Mutations in a nanobody modelled against a Pseudomonas peptidase

The target was a peptidase from Pseudomonas, and the sequence used may represent only one domain of it.

Target sequence: MSLTKPNQQLRRDLKEAAALLKWAGVDLYVVSKRMMAAGDEQGAMELMKIAMSLQETEDKLAGYADEVKDCRIIRTAEQRK

Starting nanobody (VHH) sequence: QVQLQESGGGLVQPGGSLRLSCTASESNTTIDAAGWYRQISGKERELVARINLRLGLIDYSDSVKGRFTITRDNTKNTVYLQMNSLKRGDTAVYYCNAFLRSSDGAEDIWGQGTQVTVSS

The two are predicted to dock like this:
Amino acid sequence: MSLTKPNQQLRRDLKEAAALLKWAGVDLYVVSKRMMAAGDEQGAMELMKIAMSLQETEDKLAGYADEVKDCRIIRTAEQRK
Amino acid sequence: QVQLQESGGGLVQPGGSLRLSCTASESNTTIDAAGWYRQISGKERELVARINLRLGLIDYSDSVKGRFTITRDNTKNTVYLQMNSLKRGDTAVYYCNAFLRSSDGAEDIWGQGTQVTVSS
């Protein structure tokens, strides 16, 4: 049985957020390399720690998207009242 | 469903050149960031080049720096990898990975890969 529209949208939203975190992390690694080359080793290491934290959150959101796909996380339609 | 279509691989002699293309399948899609990765037989997939097209950030692996160039076309739905001065060690399957944006949101998508073989 296919997902309902609210759950299709929820899964897409989770996957989009995960993708944004992934590519933000990629950008931080690129900036970290530039900082290292400029002699700011401490700043580079701090950015790398932030990028790793983004990756951990990306993994979590991707897992939630899988749980929506598998109907372990379910959003019900909001009715106007 | 948006897909990435890779092309431009093939057989080339050492010292030769190839240009890989990576195109989003839907015209309403913008590539905001992209990367080329390669998998040499028997090894893990490794970064070759990546570009953030919103911020203008470009990164190359040390093994290809000065030989390869990553760019985007004016329509913003195609990314290229120009590969010059190819070496036998560049033989691999090359994959495009991109962050795509459309009116429906953003996605992280991988291509299926294209073979590059550098051999005499």
């Amino acid at each position: 049985m296919s997902l309902t529209k609210p759950n299709q949208q929820l899964r897409r939203d989770l996957k989009e957020a995960a993708a944004l975190l992934k590519w933000a992390g990629v950008d931080l690694y690129v900036v970290s390399k530039r900082m290292m080359a400029a002699g700011d080793e401490q700043g580079a290491m701090e950015l790398m720690k932030i990028a790793m934290s983004l990756q951990e959150t990306e993994d979590k959101l991707a897992g939630y998207a899988d749980e929506v796909k598998d109907c372990r996380i379910i959003r019900t339609a909001e009715q106007r009242k | 469903q948006v897909q990435l279509q890779e092309s431009g691989g093939g057989l080339v002699q050492p010292g030769g050149s190839l240009r890989l293309s990576c195109t989003a399948s839907e015209s309403n899609t913008t590539i905001d960031a992209a990367g080329w990765y390669r998998q040499i037989s028997g090894k893990e997939r490794e970064l070759v080049a990546r570009i953030n097209l919103r911020l203008g950030l470009i990164d190359y692996s040390d093994s290809v720096k000065g030989r390869f160039t990553i760019t985007r076309d004016n329509t913003k739905n195609t990314v290229y990898l120009q590969m010059n001065s190819l070496k036998r060690g560049d033989t691999a399957v090359y994959y495009c990975n991109a962050f795509l944006r459309s009116s429906d949101g953003a996605e992280d998508i991988w291509g299926q890969g294209t073979q590059v073989t550098v051999s005499s």

The site was a helical stretch of the target from Glu16 to Arg34. It combined nonpolar residues (Ala19, Leu20, Trp23, Val26, Val30 and Val31) with Tyr29, the acidic Glu16 and Asp27, and the basic Lys22, Lys33 and Arg34. Residues are numbered sequentially along each chain, not by an antibody scheme. All structures and effects on binding were computed rather than measured. Each trial was built on and compared with the current lead, initially the starting nanobody.

The first trial, Asn97→Arg in CDR3, was predicted to be strongly deleterious. Asn97 had hydrogen-bonded to the target's Lys22, whereas the variant could not be placed with confidence. A long, positive side chain beside that lysine may have caused both crowding and repulsion.

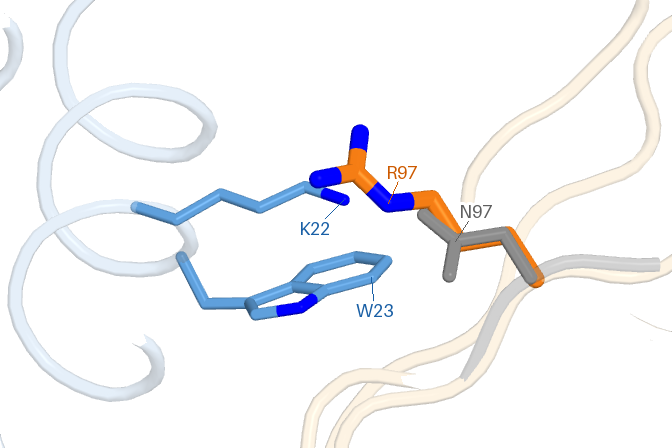
Asn97→Arg laid onto the earlier pose near Lys22 and Trp23, with the old side chain gray, the new one orange and target residues blue. Each close-up shows one of several predicted models, with close polar atoms joined by dashes; a bond that most other predictions lack is treated as absent in the text.

Asp59→Gln in CDR2 was also predicted to be strongly deleterious. The aspartate had rested against the target's Val30 and Lys33 and formed a salt bridge with the latter. No reliable pose emerged for the variant, but uncharged glutamine cannot form that bridge, which suggested that the charge mattered.

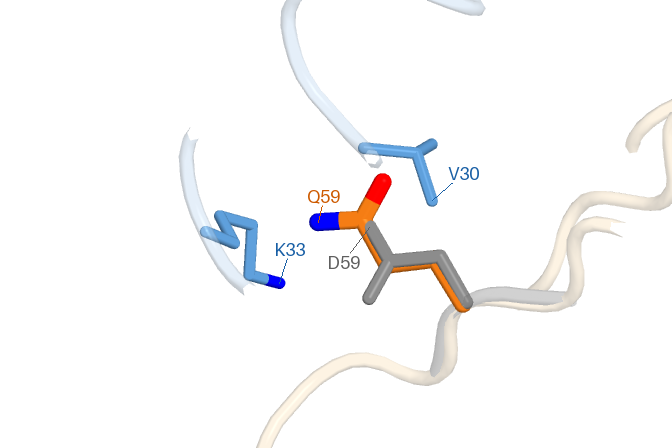
Asp59→Gln laid onto the earlier pose, with target Val30 and Lys33.

In CDR1, Ala33→Leu was predicted to be deleterious. The alanine had lain against the target's Trp23, and the variant's placement was uncertain. A branched, wholly nonpolar side chain may have fitted poorly so near the target's Asp27.

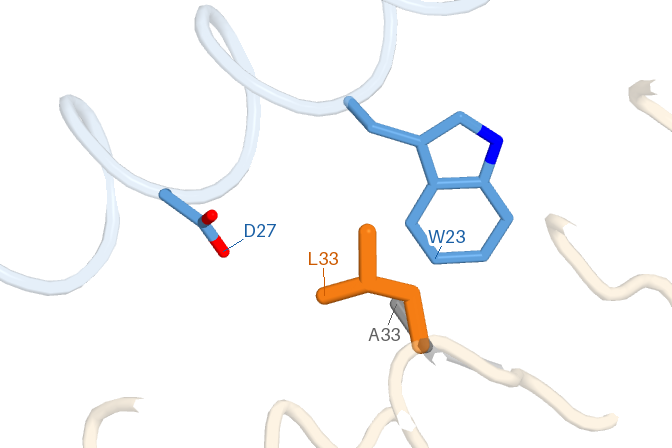
Ala33→Leu, with target Trp23 and Asp27.

The predicted effect of Asn52→Asp in CDR2 was neutral. Asn52 had contacted and hydrogen-bonded to the target's Asp27. The variant adopted a different pose, in which Asp52 met Trp23, formed a salt bridge with Lys22 and lay near the like charge of the target's Glu58. The similar outcome therefore did not show that an acid suited the original pose, and the mutation was not kept.

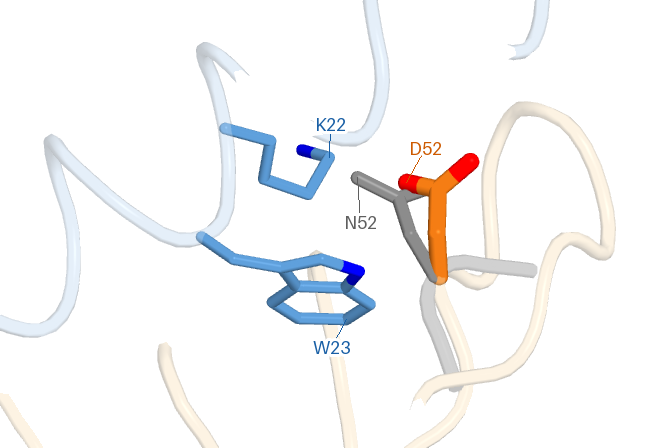
Asn52→Asp, with the old binder laid onto the new pose beside target Lys22 and Trp23.

Ala106→Arg in CDR3 was predicted to be beneficial, and the variant became the current lead. Alanine had only touched the target's Glu16, whereas arginine formed a salt bridge with it and also reached Leu20. Its charged tip and long aliphatic stem appeared well matched to an acid lying beside a nonpolar residue. Elsewhere, the binder's Leu57 gained contact with the target's Val31.

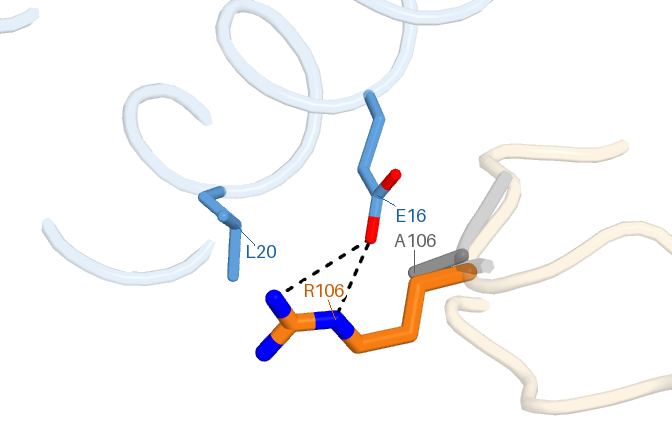
Ala106→Arg, with target Glu16 and Leu20.

Phe99→Ile + Arg106→Lys, both in CDR3, was predicted to be strongly deleterious. Phe99 had covered the target's Ala19, Leu20 and Trp23, next to the Arg106 salt bridge, and the variant had no dependable pose. Lysine kept the positive charge while isoleucine gave up the aromatic ring, but their effects could not be separated.

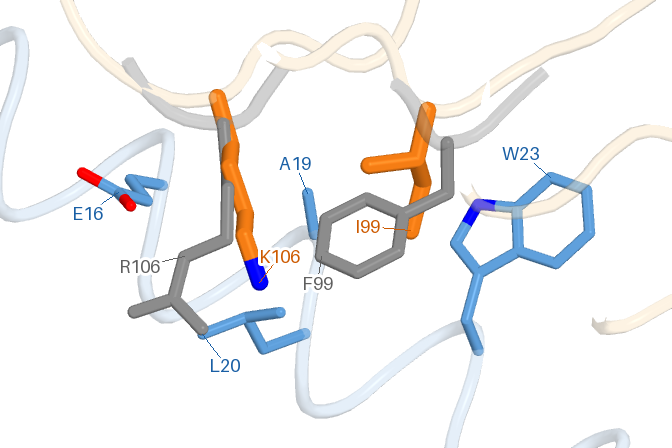
Phe99→Ile + Arg106→Lys, with target Glu16, Ala19, Leu20 and Trp23.

Ala33→Gln + Arg50→Val, spanning CDR1 and CDR2, was predicted to be beneficial, and both mutations joined Arg106 in the current lead. Gln33 kept the contact with the target's Trp23 and added hydrogen bonds to that residue's backbone and to Asp27. Val50 lay against the target's Val26, as arginine had, but brought no charge to this nonpolar spot. Either change, or both, could have produced the gain.

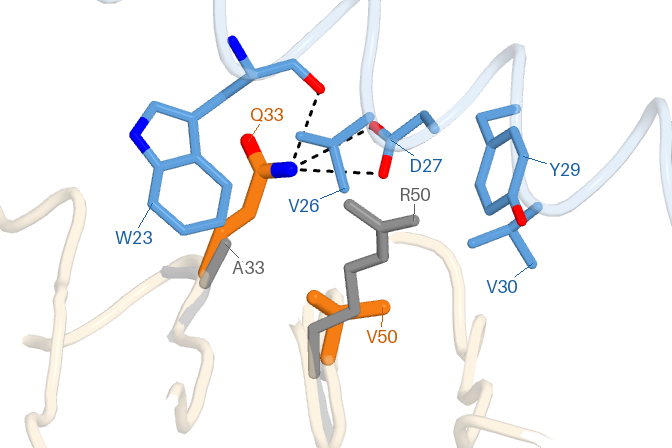
Ala33→Gln + Arg50→Val, with target Trp23, Val26, Asp27, Tyr29 and Val30.

For Phe99→Val, the prediction was deleterious. Valine still met the target's Trp23 but no longer reached Ala19 or Leu20, and the binder's Arg106 also lost contact with Leu20. Nonpolar character alone was apparently insufficient without the breadth of the phenyl ring.

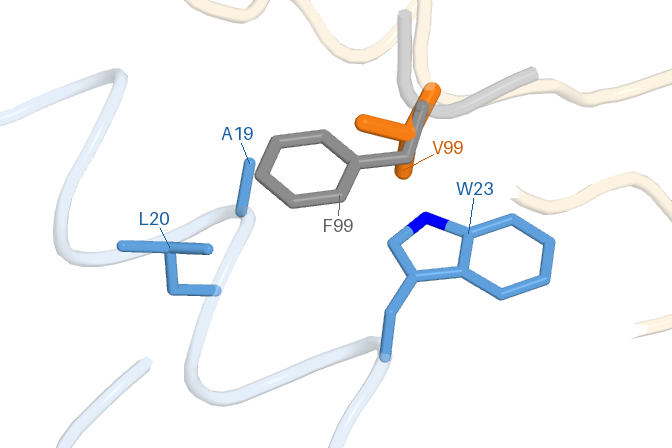
Phe99→Val, with target Ala19, Leu20 and Trp23.

Leu55→Ala in CDR2 was predicted to be neutral and was not carried forward. In the current lead, the leucine only grazed the target's Asp27, and alanine made no persistent contact. Trimming such a peripheral side chain seemed to cost little.

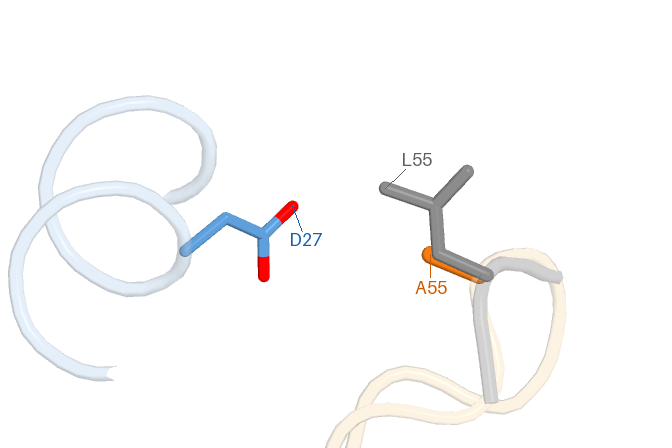
Leu55→Ala, with target Asp27.

The CDR3 pair Asp104→Arg + Arg106→Leu was predicted to be deleterious. Asp104 had made no lasting contact, and Arg104 merely brushed the target's Arg12. Leu106 stayed against Glu16 and Leu20 and made a backbone hydrogen bond to Glu16, but the salt bridge was gone. That loss was a plausible cause, although the new positive charge near Arg12 may also have contributed.

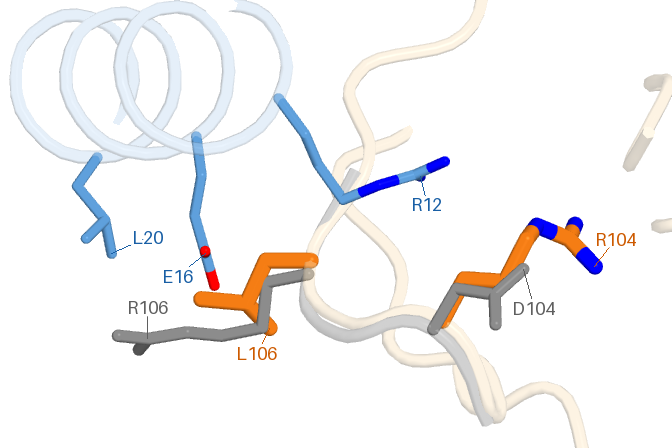
Asp104→Arg + Arg106→Leu, with target Arg12, Glu16 and Leu20.

Shortening the CDR1 amide with Gln33→Asn was predicted to be neutral, and glutamine was retained. Asparagine kept the contact with the target's Trp23 but lost the hydrogen bonds to its backbone and to Asp27, while the binder's Asn97 lost its packing against Trp23. The contacts did not explain this tolerance, which cautioned against crediting the earlier gain to those hydrogen bonds alone.

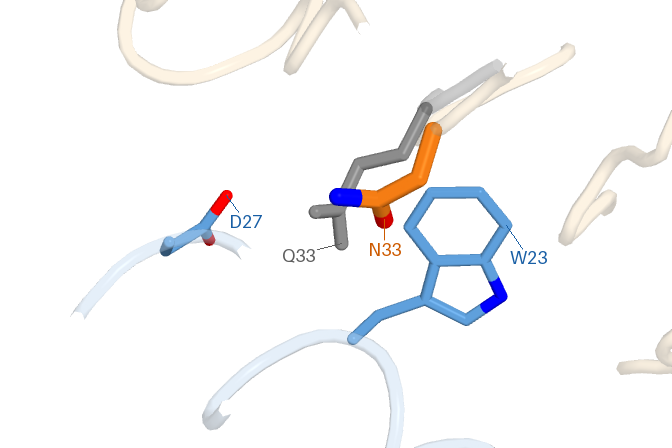
Gln33→Asn, with target Trp23 and Asp27.

Ile58→Gly + Asp59→Glu in CDR2 was likewise predicted to be neutral, leaving the current lead unchanged. Binder position 58 had only marginal contact with the target's Val30 and Arg34, before and after. Glu59 reproduced the aspartate's contacts with Val30 and Lys33, including the salt bridge, consistent with charge mattering more than exact length.

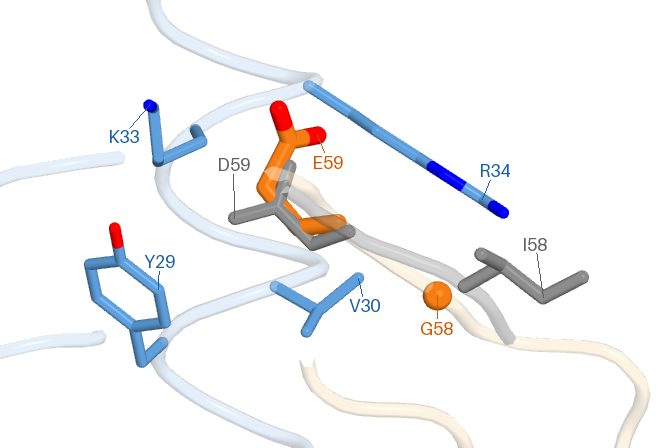
Ile58→Gly + Asp59→Glu, with target Tyr29, Val30, Lys33 and Arg34.

A strongly deleterious effect was predicted for Phe99→Thr. Like valine, threonine met the target's Trp23 but not Ala19 or Leu20. In addition, the binder's Gln33 lost its hydrogen bond to the Trp23 backbone, and Arg106 lost its salt bridge with Glu16. A small, polar residue on this nonpolar patch appeared to unsettle the surrounding interface as well.

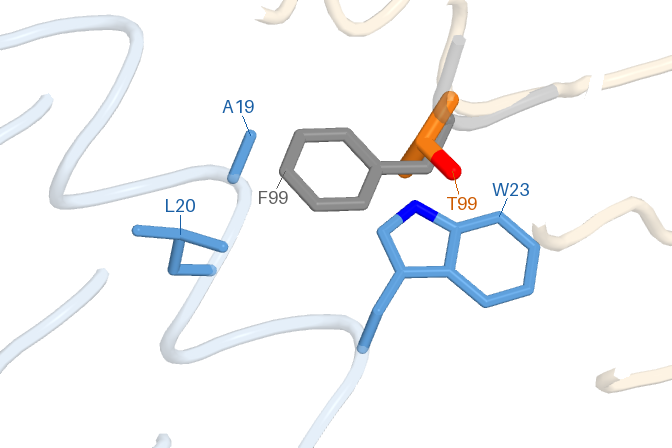
Phe99→Thr, with target Ala19, Leu20 and Trp23.

Asn97→Tyr was predicted to be strongly deleterious. Tyrosine lay against the target's Lys22 and Trp23 but lacked the asparagine's hydrogen bond to Lys22. The binder's Asp108 gained packing against Trp23 while losing its contact and salt bridge with Lys22. Together with the arginine result, this suggested that bulk at position 97 disturbed the polar contacts around that lysine.

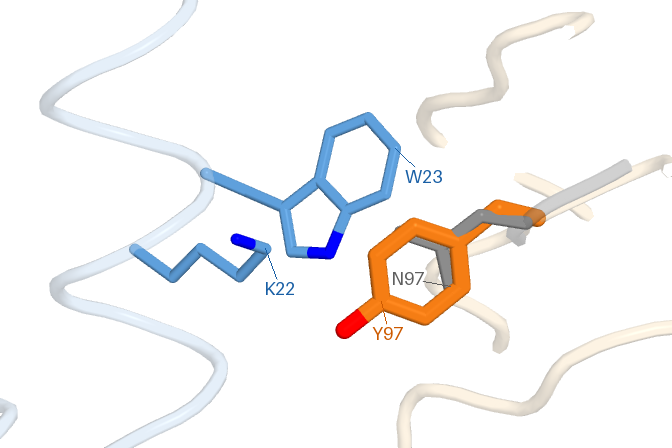
Asn97→Tyr, with target Lys22 and Trp23.

Combining Gln33→Ile in CDR1 with Ala98→Tyr in CDR3 was predicted to be strongly deleterious. Gln33 had hydrogen-bonded to the target's Asp27 and Trp23 backbone, and Ala98 had only skimmed Trp23. The variant's pose was unresolved. Isoleucine echoed the branched, nonpolar leucine tried earlier, and tyrosine added considerable bulk, so neither could be singled out.

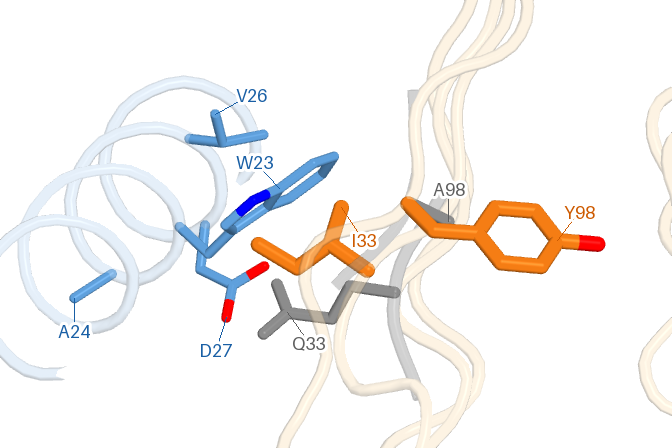
Gln33→Ile + Ala98→Tyr laid onto the earlier pose, with target Trp23, Ala24, Val26 and Asp27.

Gly56→Trp in CDR2 was predicted to be neutral and was not adopted. Glycine and tryptophan alike made only glancing contact with the target's Arg34. The large ring apparently lay outside the main interface, where it found little to bind or obstruct.

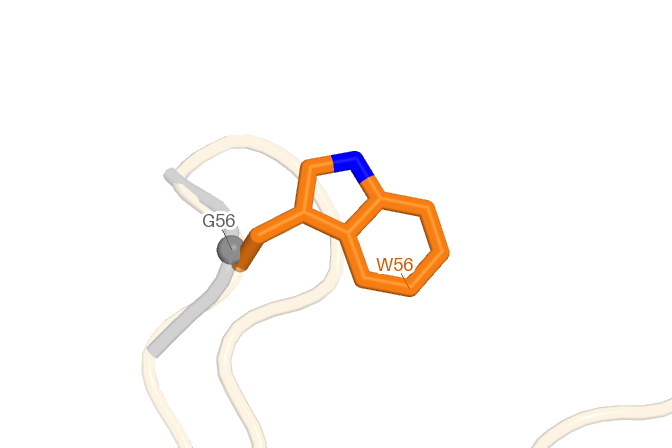
Gly56→Trp, with no target residue close enough to be drawn.

With Asn52→Lys, the predicted effect was strongly deleterious. Lysine replaced the asparagine's hydrogen bond and packing with a salt bridge to the target's Asp27. However, the binder's Gln33 lost its hydrogen bonds to Asp27 and the Trp23 backbone, and Leu57 lost contact with Asp27. The long side chain seemed to gain its charge pair by disrupting a closely fitted cluster.

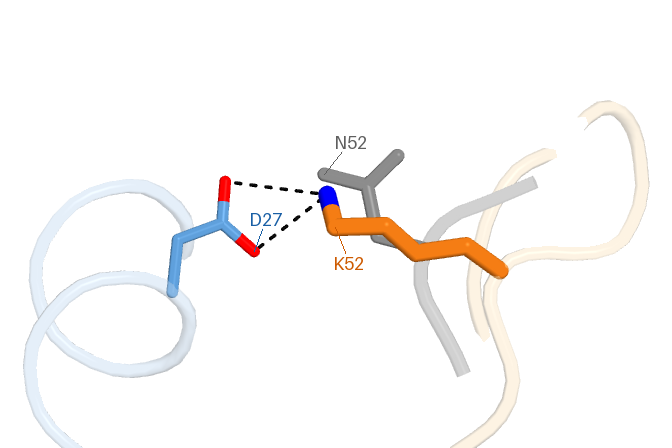
Asn52→Lys, with target Asp27.

Asp59→Thr was predicted to be deleterious. Threonine remained against the target's Val30 but lost the contact and salt bridge with Lys33, and a new contact between the binder's Leu47 and the target's Tyr29 did not compensate. Alongside the glutamine and glutamate variants, this supported a preference for negative charge here.

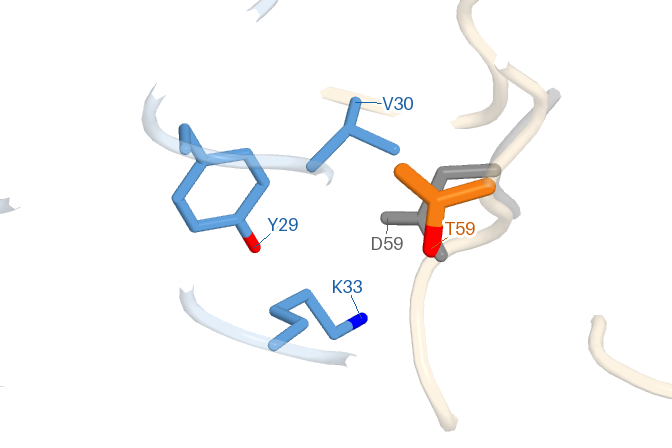
Asp59→Thr, with target Tyr29, Val30 and Lys33.

Asn52→Gly + Arg106→Ile was predicted to be strongly deleterious. Glycine lost the hydrogen bond to the target's Asp27 and scarcely reached it. Isoleucine preserved contact with Glu16 and Leu20 but could not form the salt bridge. Polar interactions disappeared at separate parts of the site, and the share of each in the outcome was unknown.

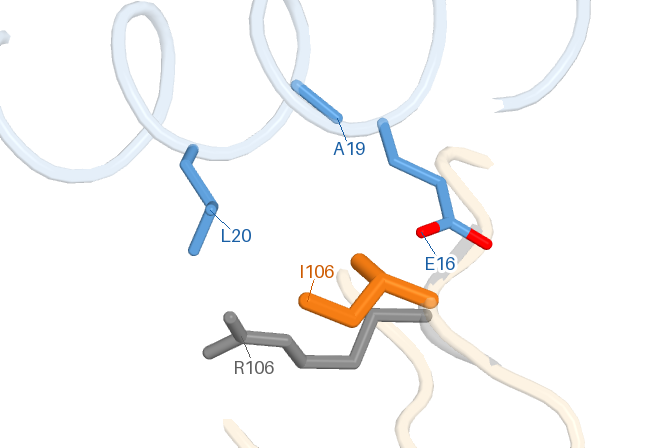
Arg106→Ile, with target Glu16, Ala19 and Leu20.

The best design overall carried Ala33→Gln + Arg50→Val + Ala106→Arg. It was predicted to bind far better than the starting nanobody, although confidence in its modelled interface was only moderate.

Final sequence: QVQLQESGGGLVQPGGSLRLSCTASESNTTIDQAGWYRQISGKERELVAVINLRLGLIDYSDSVKGRFTITRDNTKNTVYLQMNSLKRGDTAVYYCNAFLRSSDGREDIWGQGTQVTVSS

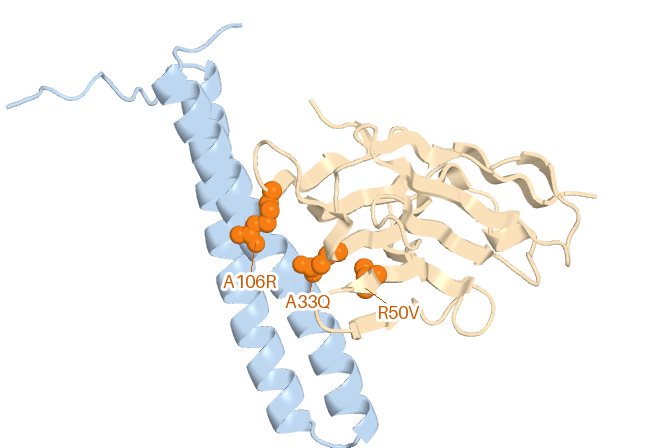
The final complex, with the target pale blue, the binder pale orange and side chains that differ from the start as orange spheres.

Taken together, the predictions favored a broad aromatic side chain, phenylalanine, at binder position 99 over the target's Ala19, Leu20 and Trp23, surrounded by complementary charges. These were Arg106 against the target's Glu16 and Leu20, an acid at position 59 against Lys33, and Asp108 against Lys22, although Asp108 was never mutated. Compact amides were favored at position 97, beside Lys22, and at position 52, where asparagine met Asp27 in the retained pose. Position 33 accepted glutamine or asparagine against Trp23, and valine at position 50 appeared suited to Val26, though it was introduced only together with Gln33. The binder's Leu57, against Asp27 and Val31, and a backbone hydrogen bond from Tyr60 to Lys33 completed the interface.

Changes at the peripheral positions 55, 56 and 58 offered no predicted gain. The predictions argued against small residues at 99, bulky ones at 97, uncharged ones at 59, lysine at 52 and branched nonpolar ones at 33. Less directly, they also disfavored replacing Arg106 with a nonpolar residue. A new charge pair was favored where it added to the existing contacts, but not where it displaced them.